# An antibody Fv against a bacterial ArsR family regulator

This site asks a binder to handle charged side chains, small nonpolar patches and exposed backbone all within one footprint. Polar groups give up water when they are covered, so an antibody must offer them new partners while still fitting closely against the hydrocarbon beside them. The target is a bacterial transcriptional regulator of the ArsR family. None of these binders has been made or assayed, and every structure and effect on binding is a prediction.

Target sequence: MEFDSAISAFSALSQETRLQALRLLVKKGPGGLSAGALAEALGVSAPTMSFHLKELANAGLVLSRKTGRSVIYAADYAGVRALVDFLLADCCQGDPRLCGPYVIKEKQETAV

Starting Fv: VH: QVQLQQSGADLVRPGASVKLSCTASGFDINDVSMHWVKQRPEQGLEWIGRINALLKFAKYAPKFQDKATLTADTSSNTAYLQLSSLTSEDTAVYYCGRLMEHRSWGQGTTLTVSS VL: DIVMTQSQKLMSTSVGDRVSITCKASQIVNTDLAWYQQKPGQSPKPLIYLASTRHTGVPDRFTGSGSGTDFTLTINNVQSDDLADYFCLQSLSSPWTFGAGTKLELK

Backbone model:
Amino acid sequence: MEFDSAISAFSALSQETRLQALRLLVKKGPGGLSAGALAEALGVSAPTMSFHLKELANAGLVLSRKTGRSVIYAADYAGVRALVDFLLADCCQGDPRLCGPYVIKEKQETAV
Amino acid sequence: QVQLQQSGADLVRPGASVKLSCTASGFDINDVSMHWVKQRPEQGLEWIGRINALLKFAKYAPKFQDKATLTADTSSNTAYLQLSSLTSEDTAVYYCGRLMEHRSWGQGTTLTVSS
Amino acid sequence: DIVMTQSQKLMSTSVGDRVSITCKASQIVNTDLAWYQQKPGQSPKPLIYLASTRHTGVPDRFTGSGSGTDFTLTINNVQSDDLADYFCLQSLSSPWTFGAGTKLELK
């Protein structure tokens, strides 16, 4: 992941509704949710939610698909993993006491 | 088919705490924000806050930050409003709801704080 | 906090009249504005959301308009059943805030 892409992703997550939306979509799994369902879950209007989902998509953090008349959003798990891996790249000089189990790069069993 | 059933009227003494309930049917409280609103007699409505049970996240109006605690029990599909250190200013009707596009409101719970 | 001002606390009207209830926000709220009707002893009943969208089952004589800071609820052909309190709610910015209400009465 390039620095410019990471800056875009963190900027997109630096907003309460967008951070909550990503967390909720991560918990929901690949099946995702509509903008309307997200709007109700997060206590915002549907137009406000659609704006935030566009910002997240532009930052590579969510994906969308059409299902008949609805647009379904899901977390882009590869994008989310890439952001976390970028942040922890060369982290802590390989010392698990500084970064805990996330430092173990030869095993990809730990993800956030 | 969507319903919000609130707990019955309560009479409590100043300085006590109370926990009001709001039980949902026809939908899962994990899928929505549950909102709470205060109404004093012949006064306007005040938004207390909202909770999303799945995210375990509550947001409060600053006026209620130290007065109210929002919780949820997903196994009983119930949201709760706890009010602490009660005074006469807390005498009101309290509503729960899925405000905005879905617009479901509970019937309200009358709380009276009196010596 | 965004202050929602309903400048008329009380409005007198007659059956069949057209009434306009106003709500002004102290800051821009886009179209995140709802209208509620409340009768004594009842919970608020939703009328309008997103400034102009009628809730299911609300008669066409109720019309919401405006955006930004200035909003209007218009009741055409007022019925005796429309005599109630009317509140606006902004939902763009936390804390969500209600107007103080406008009471519509017959006279």
């Amino acid at each position: 992941m390039e620095f410019d892409s990471a800056i875009s992703a963190f900027s997109a997550l630096s907003q309460e509704t967008r951070l909550q939306a990503l967390r909720l979509l991560v918990k929901k799994g690949p099946g995702g949710l509509s903008a309307g369902a997200l709007a109700e879950a997060l206590g915002v209007s549907a137009p406000t939610m659609s704006f935030h989902l566009k910002e997240l998509a532009n930052a590579g953090l969510v994906l969308s698909r059409k299902t008949g008349r609805s647009v379904i959003y899901a977390a882009d798990y590869a994008g989310v993993r890439a952001l976390v891996d970028f942040l922890l790249a060369d982290c802590c000089q390989g010392d698990p006491r500084l970064c805990g189990p996330y430092v173990i790069k030869e095993k990809q069993e730990t993800a956030v | 088919q969507v319903q919000l059933q609130q707990s019955g009227a309560d009479l409590v003494r100043p300085g006590a705490s109370v926990k009001l309930s709001c039980t949902a049917s026809g939908f899962d409280i994990n899928d929505v924000s549950m909102h709470w609103v205060k109404q004093r007699p012949e006064q306007g409505l005040e938004w207390i806050g909202r909770i999303n049970a799945l995210l375990k996240f509550a947001k409060y109006a600053p006026k209620f930050q130290d007065k109210a605690t929002l919780t949820a029990d997903t196994s009983s599909n119930t949201a709760y409003l706890q009010l602490s250190s009660l005074t006469s200013e807390d005498t009101a009707v309290y509503y729960c709801g899925r405000l905005m596009e879905h617009r479901s409101w509970g019937q309200g719970t009358t709380l009276t704080v009196s010596s | 906090d965004i202050v929602m001002t309903q400048s008329q606390k009380l409005m007198s009207t007659s059956v069949g009249d057209r009434v306009s209830i106003t709500c002004k926000a102290s800051q821009i709220v886009n179209t995140d504005l709802a209208w509620y009707q409340q009768k004594p002893g009842q919970s608020p009943k939703p009328l309008i959301y997103l400034a102009s969208t009628r809730h299911t089952g609300v008669p066409d004589r109720f019309t919401g308009s405006g955006s930004g800071t200035d909003f209007t609820l218009t009741i055409n052909n007022v019925q005796s059943d429309d005599l109630a309190d009317y509140f606006c709610l902004q939902s763009l910015s936390s804390p969500w805030t209600f107007g103080a209400g406008t009471k519509l009465e017959l006279k």

Numbering is sequential along each chain and follows no antibody scheme. Binder residues are marked VH or VL, and unmarked residues are the target's. The site covers a helix carrying Glu16, Gln20, Arg23, Leu24 and Lys27, the end of another helix at Glu40 to Leu42, and the loop from Gly43 to Ser45 that leads toward Pro47. Each mutant is compared with the parent, meaning the best design so far.

## The helix end at Glu40 to Leu42

With VH p.Asn52Tyr + VL p.Asp32Glu, computed binding goes down. In the parent, VH Asn52 in CDR-H2 hydrogen bonds to the Ala41 backbone, and VL Asp32 in CDR-L1 to Ser45. Both replacements are longer and could overshoot these partners, but the model cannot place the mutant reliably, so its contacts are unknown.

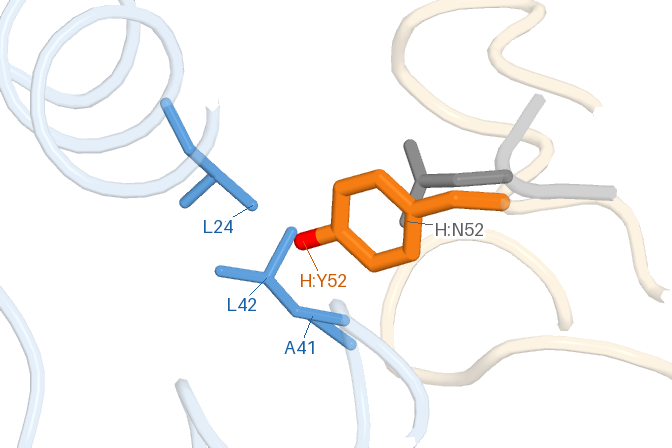
VH p.Asn52Tyr, laid onto the parent's pose near Leu24, Ala41 and Leu42, with the old side chain gray, the new one orange and target residues blue. Here and below, any dashes link polar atoms that lie close in one sampled model; the discussion ignores those that don't recur across predictions.

VH p.Ser33Arg + VH p.Arg50Leu + VH p.His102Asn + VL p.Leu50Phe is predicted to be severely damaging. VH Ser33 in CDR-H1 normally bonds to the backbone of Glu40 and Ala41, and VH Arg50 to that of Leu42. VH His102 bonds to Glu40, while VL Leu50 rests against Pro47. Leucine cannot supply arginine's hydrogen bond, but with so much altered and no dependable structure, the cause stays open.

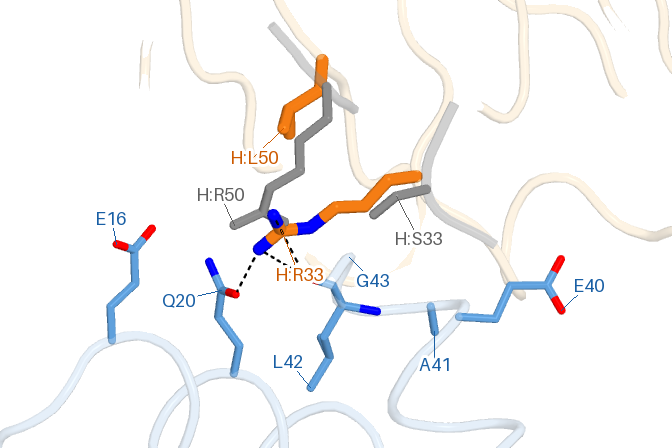
VH p.Ser33Arg and VH p.Arg50Leu with Glu16, Gln20 and Glu40 to Gly43.

The mutant VH p.Ser33Pro + VH p.Glu101Tyr is far less likely to bind, by the model, and has no settled pose. VH Glu101 in CDR-H3 only grazes Ala46, whereas VH Ser33 pairs main chain to main chain with Glu40. Proline lacks both an amide hydrogen and a hydroxyl, making it the likelier culprit.

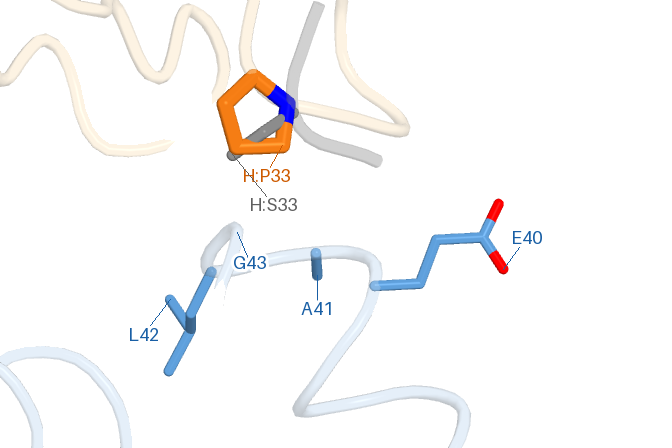
VH p.Ser33Pro beside Glu40, Ala41, Leu42 and Gly43.

Computed binding falls sharply for VH p.Asp31His + VH p.Ser33Glu + VH p.Leu54Tyr + VL p.Leu92Tyr. The changes remove the acid that pairs VH Asp31 with Lys28, enlarge VH Leu54 beside Lys27, and replace VL Leu92, which just reaches Thr48. Glutamate at VH 33 would also face backbone carbonyls, which offer an acid no hydrogen bond. No trustworthy complex is available to separate these effects.

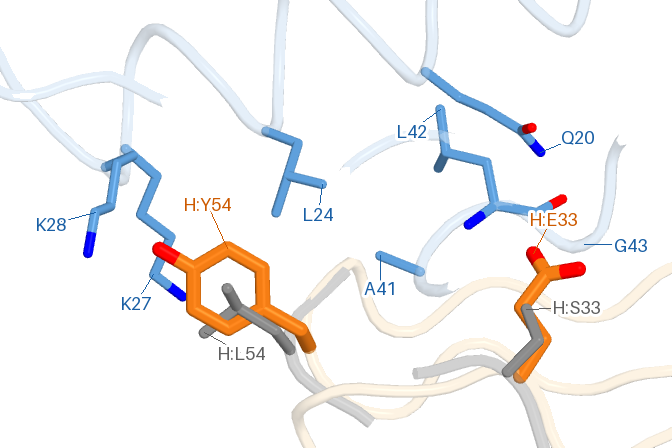
VH p.Leu54Tyr and VH p.Ser33Glu with Leu24, Lys27, Lys28 and Ala41 to Gly43.

VH p.Asn52Gln + VH p.Met100Leu is a better predicted binder and becomes the parent. VH Gln52 gives up the bond to Ala41 and only brushes that residue and Leu24, while VH Leu100 keeps methionine's contact with Val44. The new interactions lie elsewhere: VH Ser33 gains a main-chain bond to Ala41, and VH Arg50 a salt bridge to Glu16. This suggests a small reseating of the interface, for which either change could be responsible.

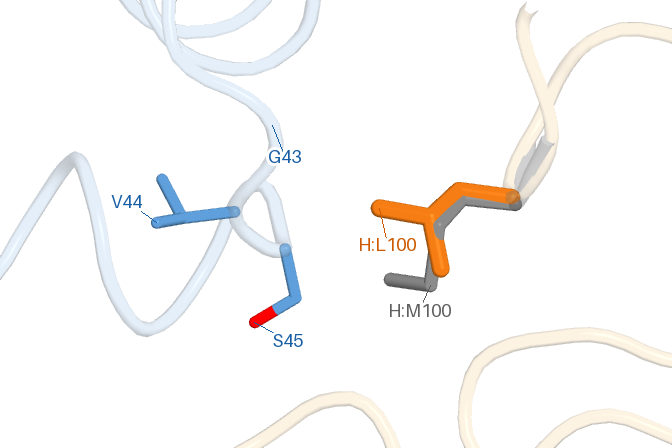
VH p.Met100Leu next to Gly43, Val44 and Ser45.

## The Glu16 to Lys27 helix and its neighbors

VH p.Asp31Thr + VH p.Leu54Ala lowers computed binding. VH Leu54 lies against Leu24 and Lys27, whereas alanine makes only a backbone hydrogen bond to Lys27. VH Thr31 turns a glancing contact into a main-chain bond with Ala41, and VH Ser33 and VH Gln52 gain bonds, though VH Arg50 lets go of Leu42. The new polar contacts apparently do not repay the lost nonpolar surface.

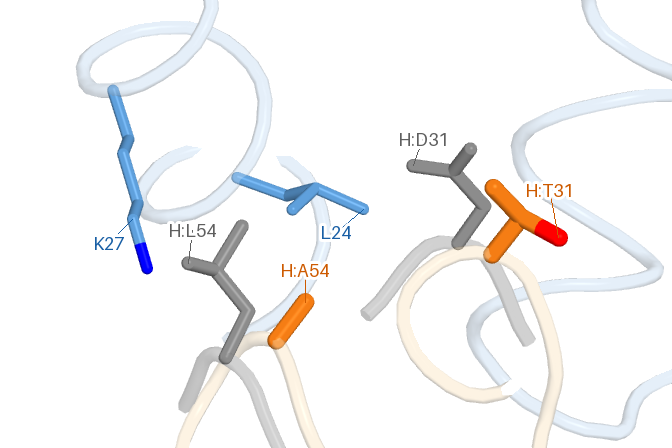
VH p.Asp31Thr and VH p.Leu54Ala with Leu24 and Lys27.

VH p.Gln52Lys + VL p.Leu50Ala gives a much poorer predicted binder, with no reliable placement on the target. Lysine would bring a charge into the largely nonpolar space by Leu24 and Ala41, and alanine in CDR-L2 would offer little to the Pro47 ring. Either could be costly.

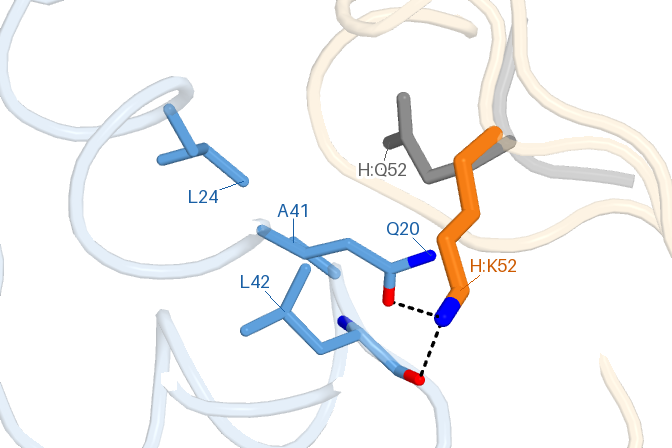
VH p.Gln52Lys among Gln20, Leu24, Ala41 and Leu42.

The model rates VH p.Ser33Asp + VL p.Leu50Ile far less likely to bind and finds no convincing pose. In this parent, VH Ser33 bonds to the backbone of Glu40, Ala41 and Gly43. A helix's C-terminal end carries partial negative charge, so even a short acid is probably unwelcome. Isoleucine's different branching beside Pro47 may also contribute.

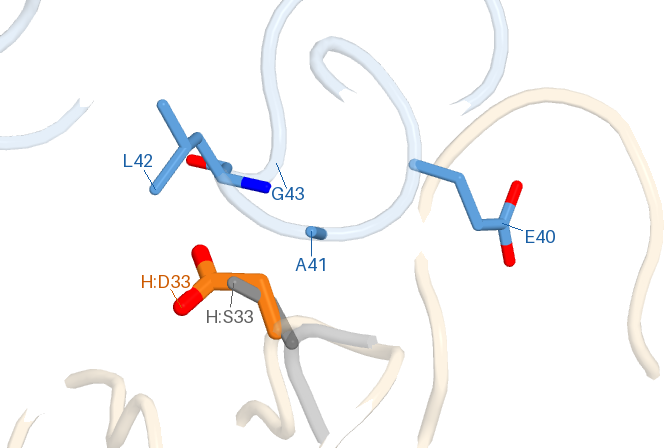
VH p.Ser33Asp facing Glu40 to Gly43.

For VH p.Lys59Gly + VL p.Leu50Phe, computed binding drops steeply. VH Lys59 lies along Glu16 and forms a salt bridge with it, and glycine can do neither. Phenylalanine meanwhile puts a larger, rigid group by Pro47. The mutant's structure is too uncertain to show which matters more.

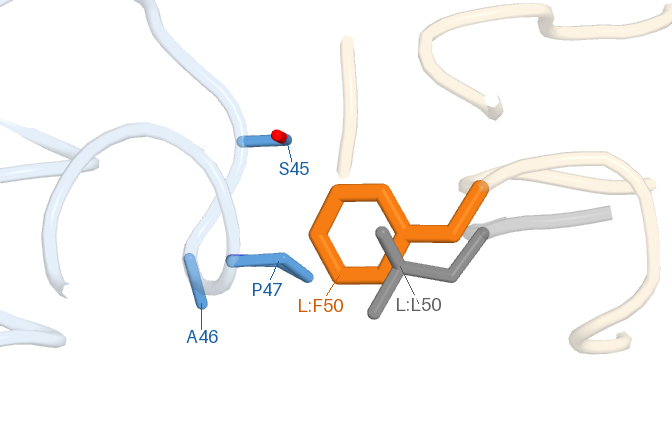
VL p.Leu50Phe beside Ser45, Ala46 and Pro47.

VH p.Phe57Lys + VH p.His102Arg is predicted to be highly damaging, and its pose is unresolved. VH Phe57 covers Glu16 and Gln20, while VH His102 holds no lasting contact in this parent. Lysine might seem a natural partner for Glu16, but VH Arg50 and VH Lys59 already serve that acid. Losing the ring and crowding in more positive charge is a plausible explanation.

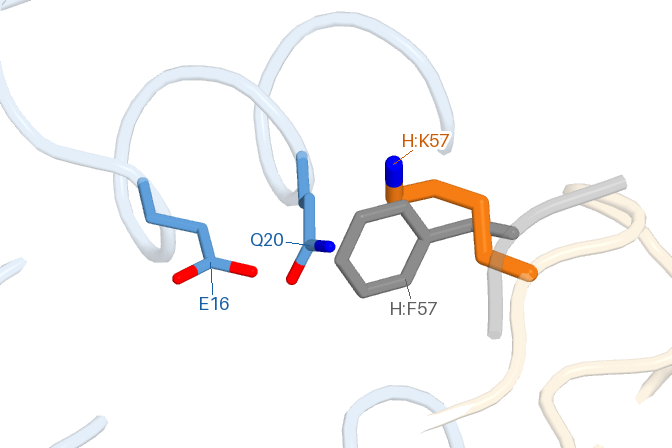
VH p.Phe57Lys with Glu16 and Gln20.

VH p.Arg50Met + VH p.Gln52Met makes a poorer predicted binder. VH Met52 fits against Gln20 and Leu42, but VH Met50 merely skims Leu42 and Gly43, without arginine's salt bridge to Glu16 or its bond to the Leu42 backbone. VH Ser33 also loses its bonds to Ala41, though it gains another to Glu40. Added nonpolar contact seems a poor exchange for this polar network.

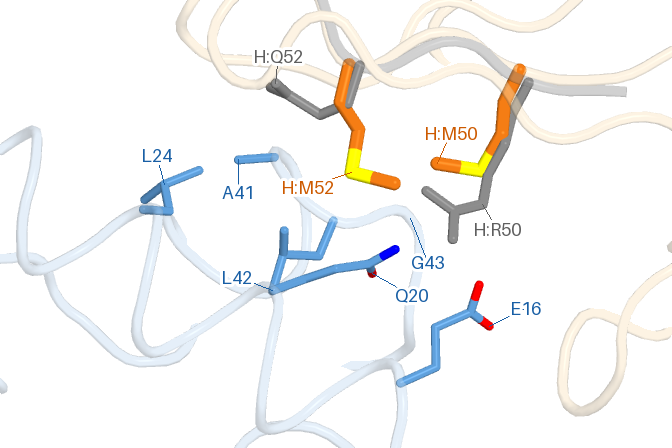
VH p.Arg50Met and VH p.Gln52Met with Glu16, Gln20, Leu24 and Ala41 to Gly43.

## The Gly43 loop and the surroundings of Glu16

Computed binding goes up with VH p.Leu100His + VL p.Trp96Leu, and both changes are carried forward. VH Leu100 simply lay against Val44, whereas histidine fits against both Gly43 and Val44 and hydrogen bonds to the Gly43 backbone. VL Trp96 in CDR-L3 had covered Gly43, but leucine stays clear of the target. A polar ring suits exposed backbone, and the smaller VL residue may give it room, although the changes are not tested apart.

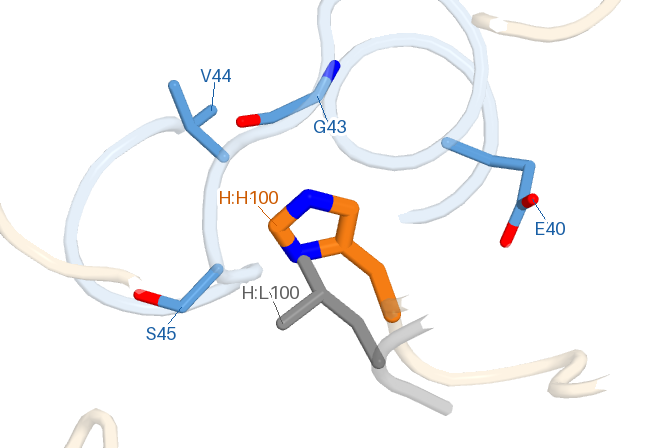
VH p.Leu100His with Glu40, Gly43, Val44 and Ser45.

VH p.His35Gln + VH p.Phe57Tyr + VL p.Ser94Thr + VL p.Pro95Val is predicted to be advantageous, making it the new parent. VH Tyr57 keeps the ring contact with Glu16 and Gln20 and adds a hydrogen bond to Glu16. VL Thr94 now reaches Glu16 too. VH Gln35 remains marginal at Gly43, and VL Val95, like the proline, has no lasting contact.

Elsewhere, VH Asp31 and VH Gln52 gain bonds to the Ala41 backbone, and VH Ser33 settles against Leu42. The Lys28 salt bridge is lost, as are the bonds from the VH Ser33 side chain to Ala41 and from VH Arg50 to Leu42. Fuller engagement of Glu16 may explain the gain, but no single change can claim it.

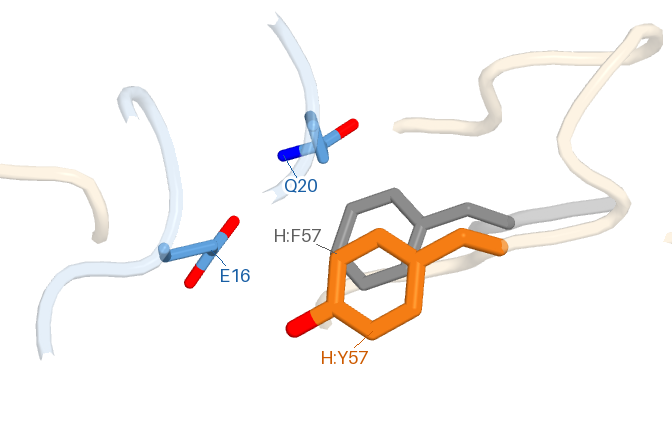
VH p.Phe57Tyr against Glu16 and Gln20.

## The helix face and the Pro47 edge

VH p.Leu55Ile + VL p.Leu50Tyr is less likely to bind, by the model. Isoleucine meets Gln20, Arg23 and Leu24 just as leucine does. VL Tyr50 leaves Pro47 for Ser45 and a bond to the Ala46 backbone, and VH Asp31 regains Lys28. The contacts do not clearly explain the decline, though losing Pro47 is a candidate.

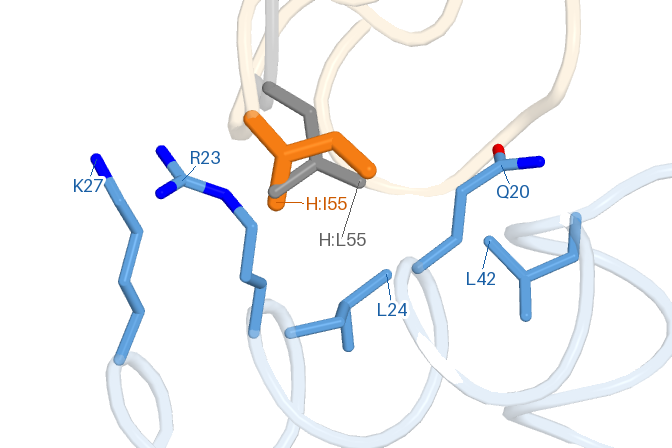
VH p.Leu55Ile with Gln20, Arg23, Leu24, Lys27 and Leu42.

VH p.Arg50Gln + VH p.His100Asn sends computed binding down a long way. VH Gln50 loses the salt bridge to Glu16. VH Asn100 bonds to the backbone of Ala39 and Val44 in place of Gly43 and Val44, but lacks the ring's close fit over the loop. VH Gln52 also exchanges its Ala41 bond for contact with Leu42. Neutral amides apparently cannot stand in for both the charge and the ring.

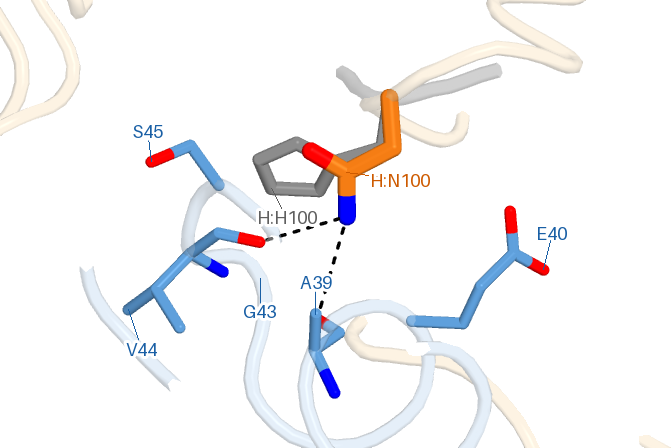
VH p.His100Asn near Ala39, Glu40 and Gly43 to Ser45.

The mutant VH p.Lys59Gln + VL p.Thr94Ser is a poorer predicted binder. Both changes loosen the hold on Glu16: the lysine's salt bridge and close contact become a neutral hydrogen bond, and serine, without threonine's methyl group, scarcely reaches it. A new bond from VH Arg50 to the Gly43 backbone does not seem to compensate.

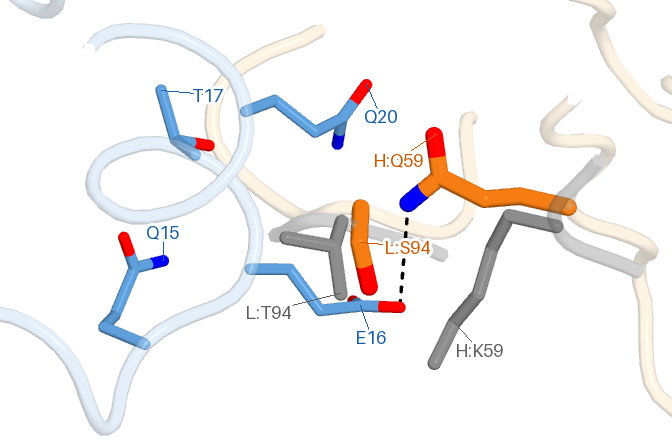
VH p.Lys59Gln and VL p.Thr94Ser with Gln15, Glu16, Thr17 and Gln20.

VH p.Ser33Ile + VL p.Leu50Tyr is predicted to be damaging. VH Ile33 leans on Ala41 and Leu42 but loses the main-chain bonds to Glu40 and Ala41, perhaps because its bulk holds the backbones apart. VL Tyr50 again moves from Pro47 to Ser45, and VL Asp32 loses its bonds to Ser45 and Thr48. VH Asp31 and VH Arg50 recover Lys28 and Leu42, respectively, without offsetting these losses.

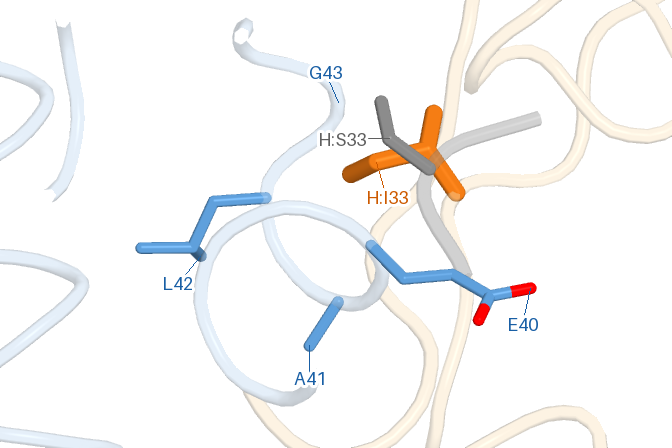
VH p.Ser33Ile beside Glu40 to Gly43.

With VH p.Leu55Val + VH p.Leu99Glu, computed binding goes down markedly. The shorter valine keeps Leu24 but no longer reaches Gln20 or Arg23. VH Glu99 presses an acid against Gly43, which leucine only grazed. VH His100 loses its Gly43 bond, and VH Asp31 and VH Gln52 lose theirs to Ala41, the glutamine shifting to Leu42. Poorer coverage of the helix and a misplaced charge may both contribute.

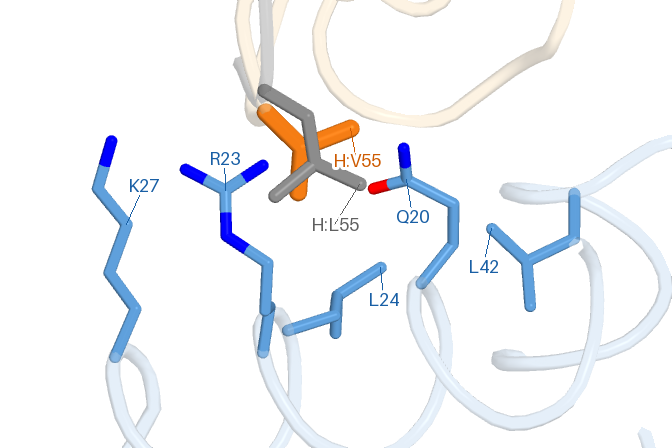
VH p.Leu55Val with Gln20, Arg23, Leu24, Lys27 and Leu42.

## The whole interface

The best design carries VH p.His35Gln + VH p.Asn52Gln + VH p.Phe57Tyr + VH p.Met100His + VL p.Ser94Thr + VL p.Pro95Val + VL p.Trp96Leu. It is a far better predicted binder than the starting Fv, and its interface is modelled with confidence.

Final Fv: VH: QVQLQQSGADLVRPGASVKLSCTASGFDINDVSMQWVKQRPEQGLEWIGRIQALLKYAKYAPKFQDKATLTADTSSNTAYLQLSSLTSEDTAVYYCGRLHEHRSWGQGTTLTVSS VL: DIVMTQSQKLMSTSVGDRVSITCKASQIVNTDLAWYQQKPGQSPKPLIYLASTRHTGVPDRFTGSGSGTDFTLTINNVQSDDLADYFCLQSLSTVLTFGAGTKLELK

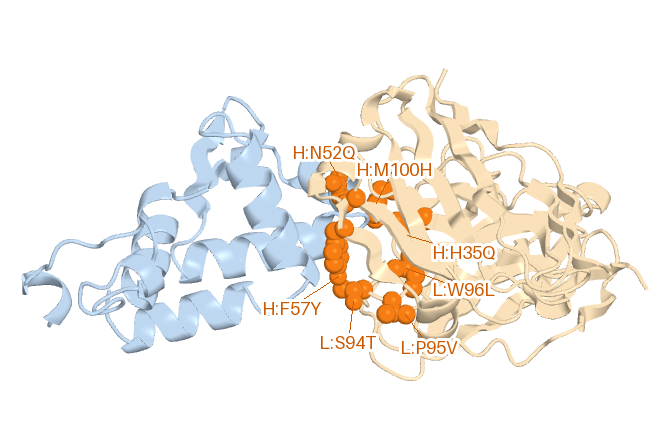
The final complex, with the target pale blue, the binder pale orange and side chains that differ from the start as orange spheres.

Because every mutant combines changes, the preferences at single positions are inferences. Around Glu16, the predictions favor positive charge at VH Arg50 and VH Lys59, a hydrogen-bonding aromatic ring at VH Tyr57, and close contact from VL Thr94. Along Gln20 to Lys27 they favor full-length leucines at VH 54 and VH 55.

At the helix end, they favor a small serine at VH 33, whose main chain pairs with Glu40 and Ala41, and a neutral amide at VH Gln52. VH Asp31 adds a backbone bond to Ala41, and the untested VH Arg98 keeps its salt bridge to Glu40. The following loop suits the polar ring of VH His100, with VL Asp32 bonding to Ser45 and Thr48 and VL Leu50 against Pro47.

The predictions argue against bulk, charge or proline at VH 33, an acid beside Gly43, neutral replacements for the basic partners of Glu16, and shortened leucines on the helix face. Every mutant that replaces VL Leu50 also fares worse, though always alongside other changes.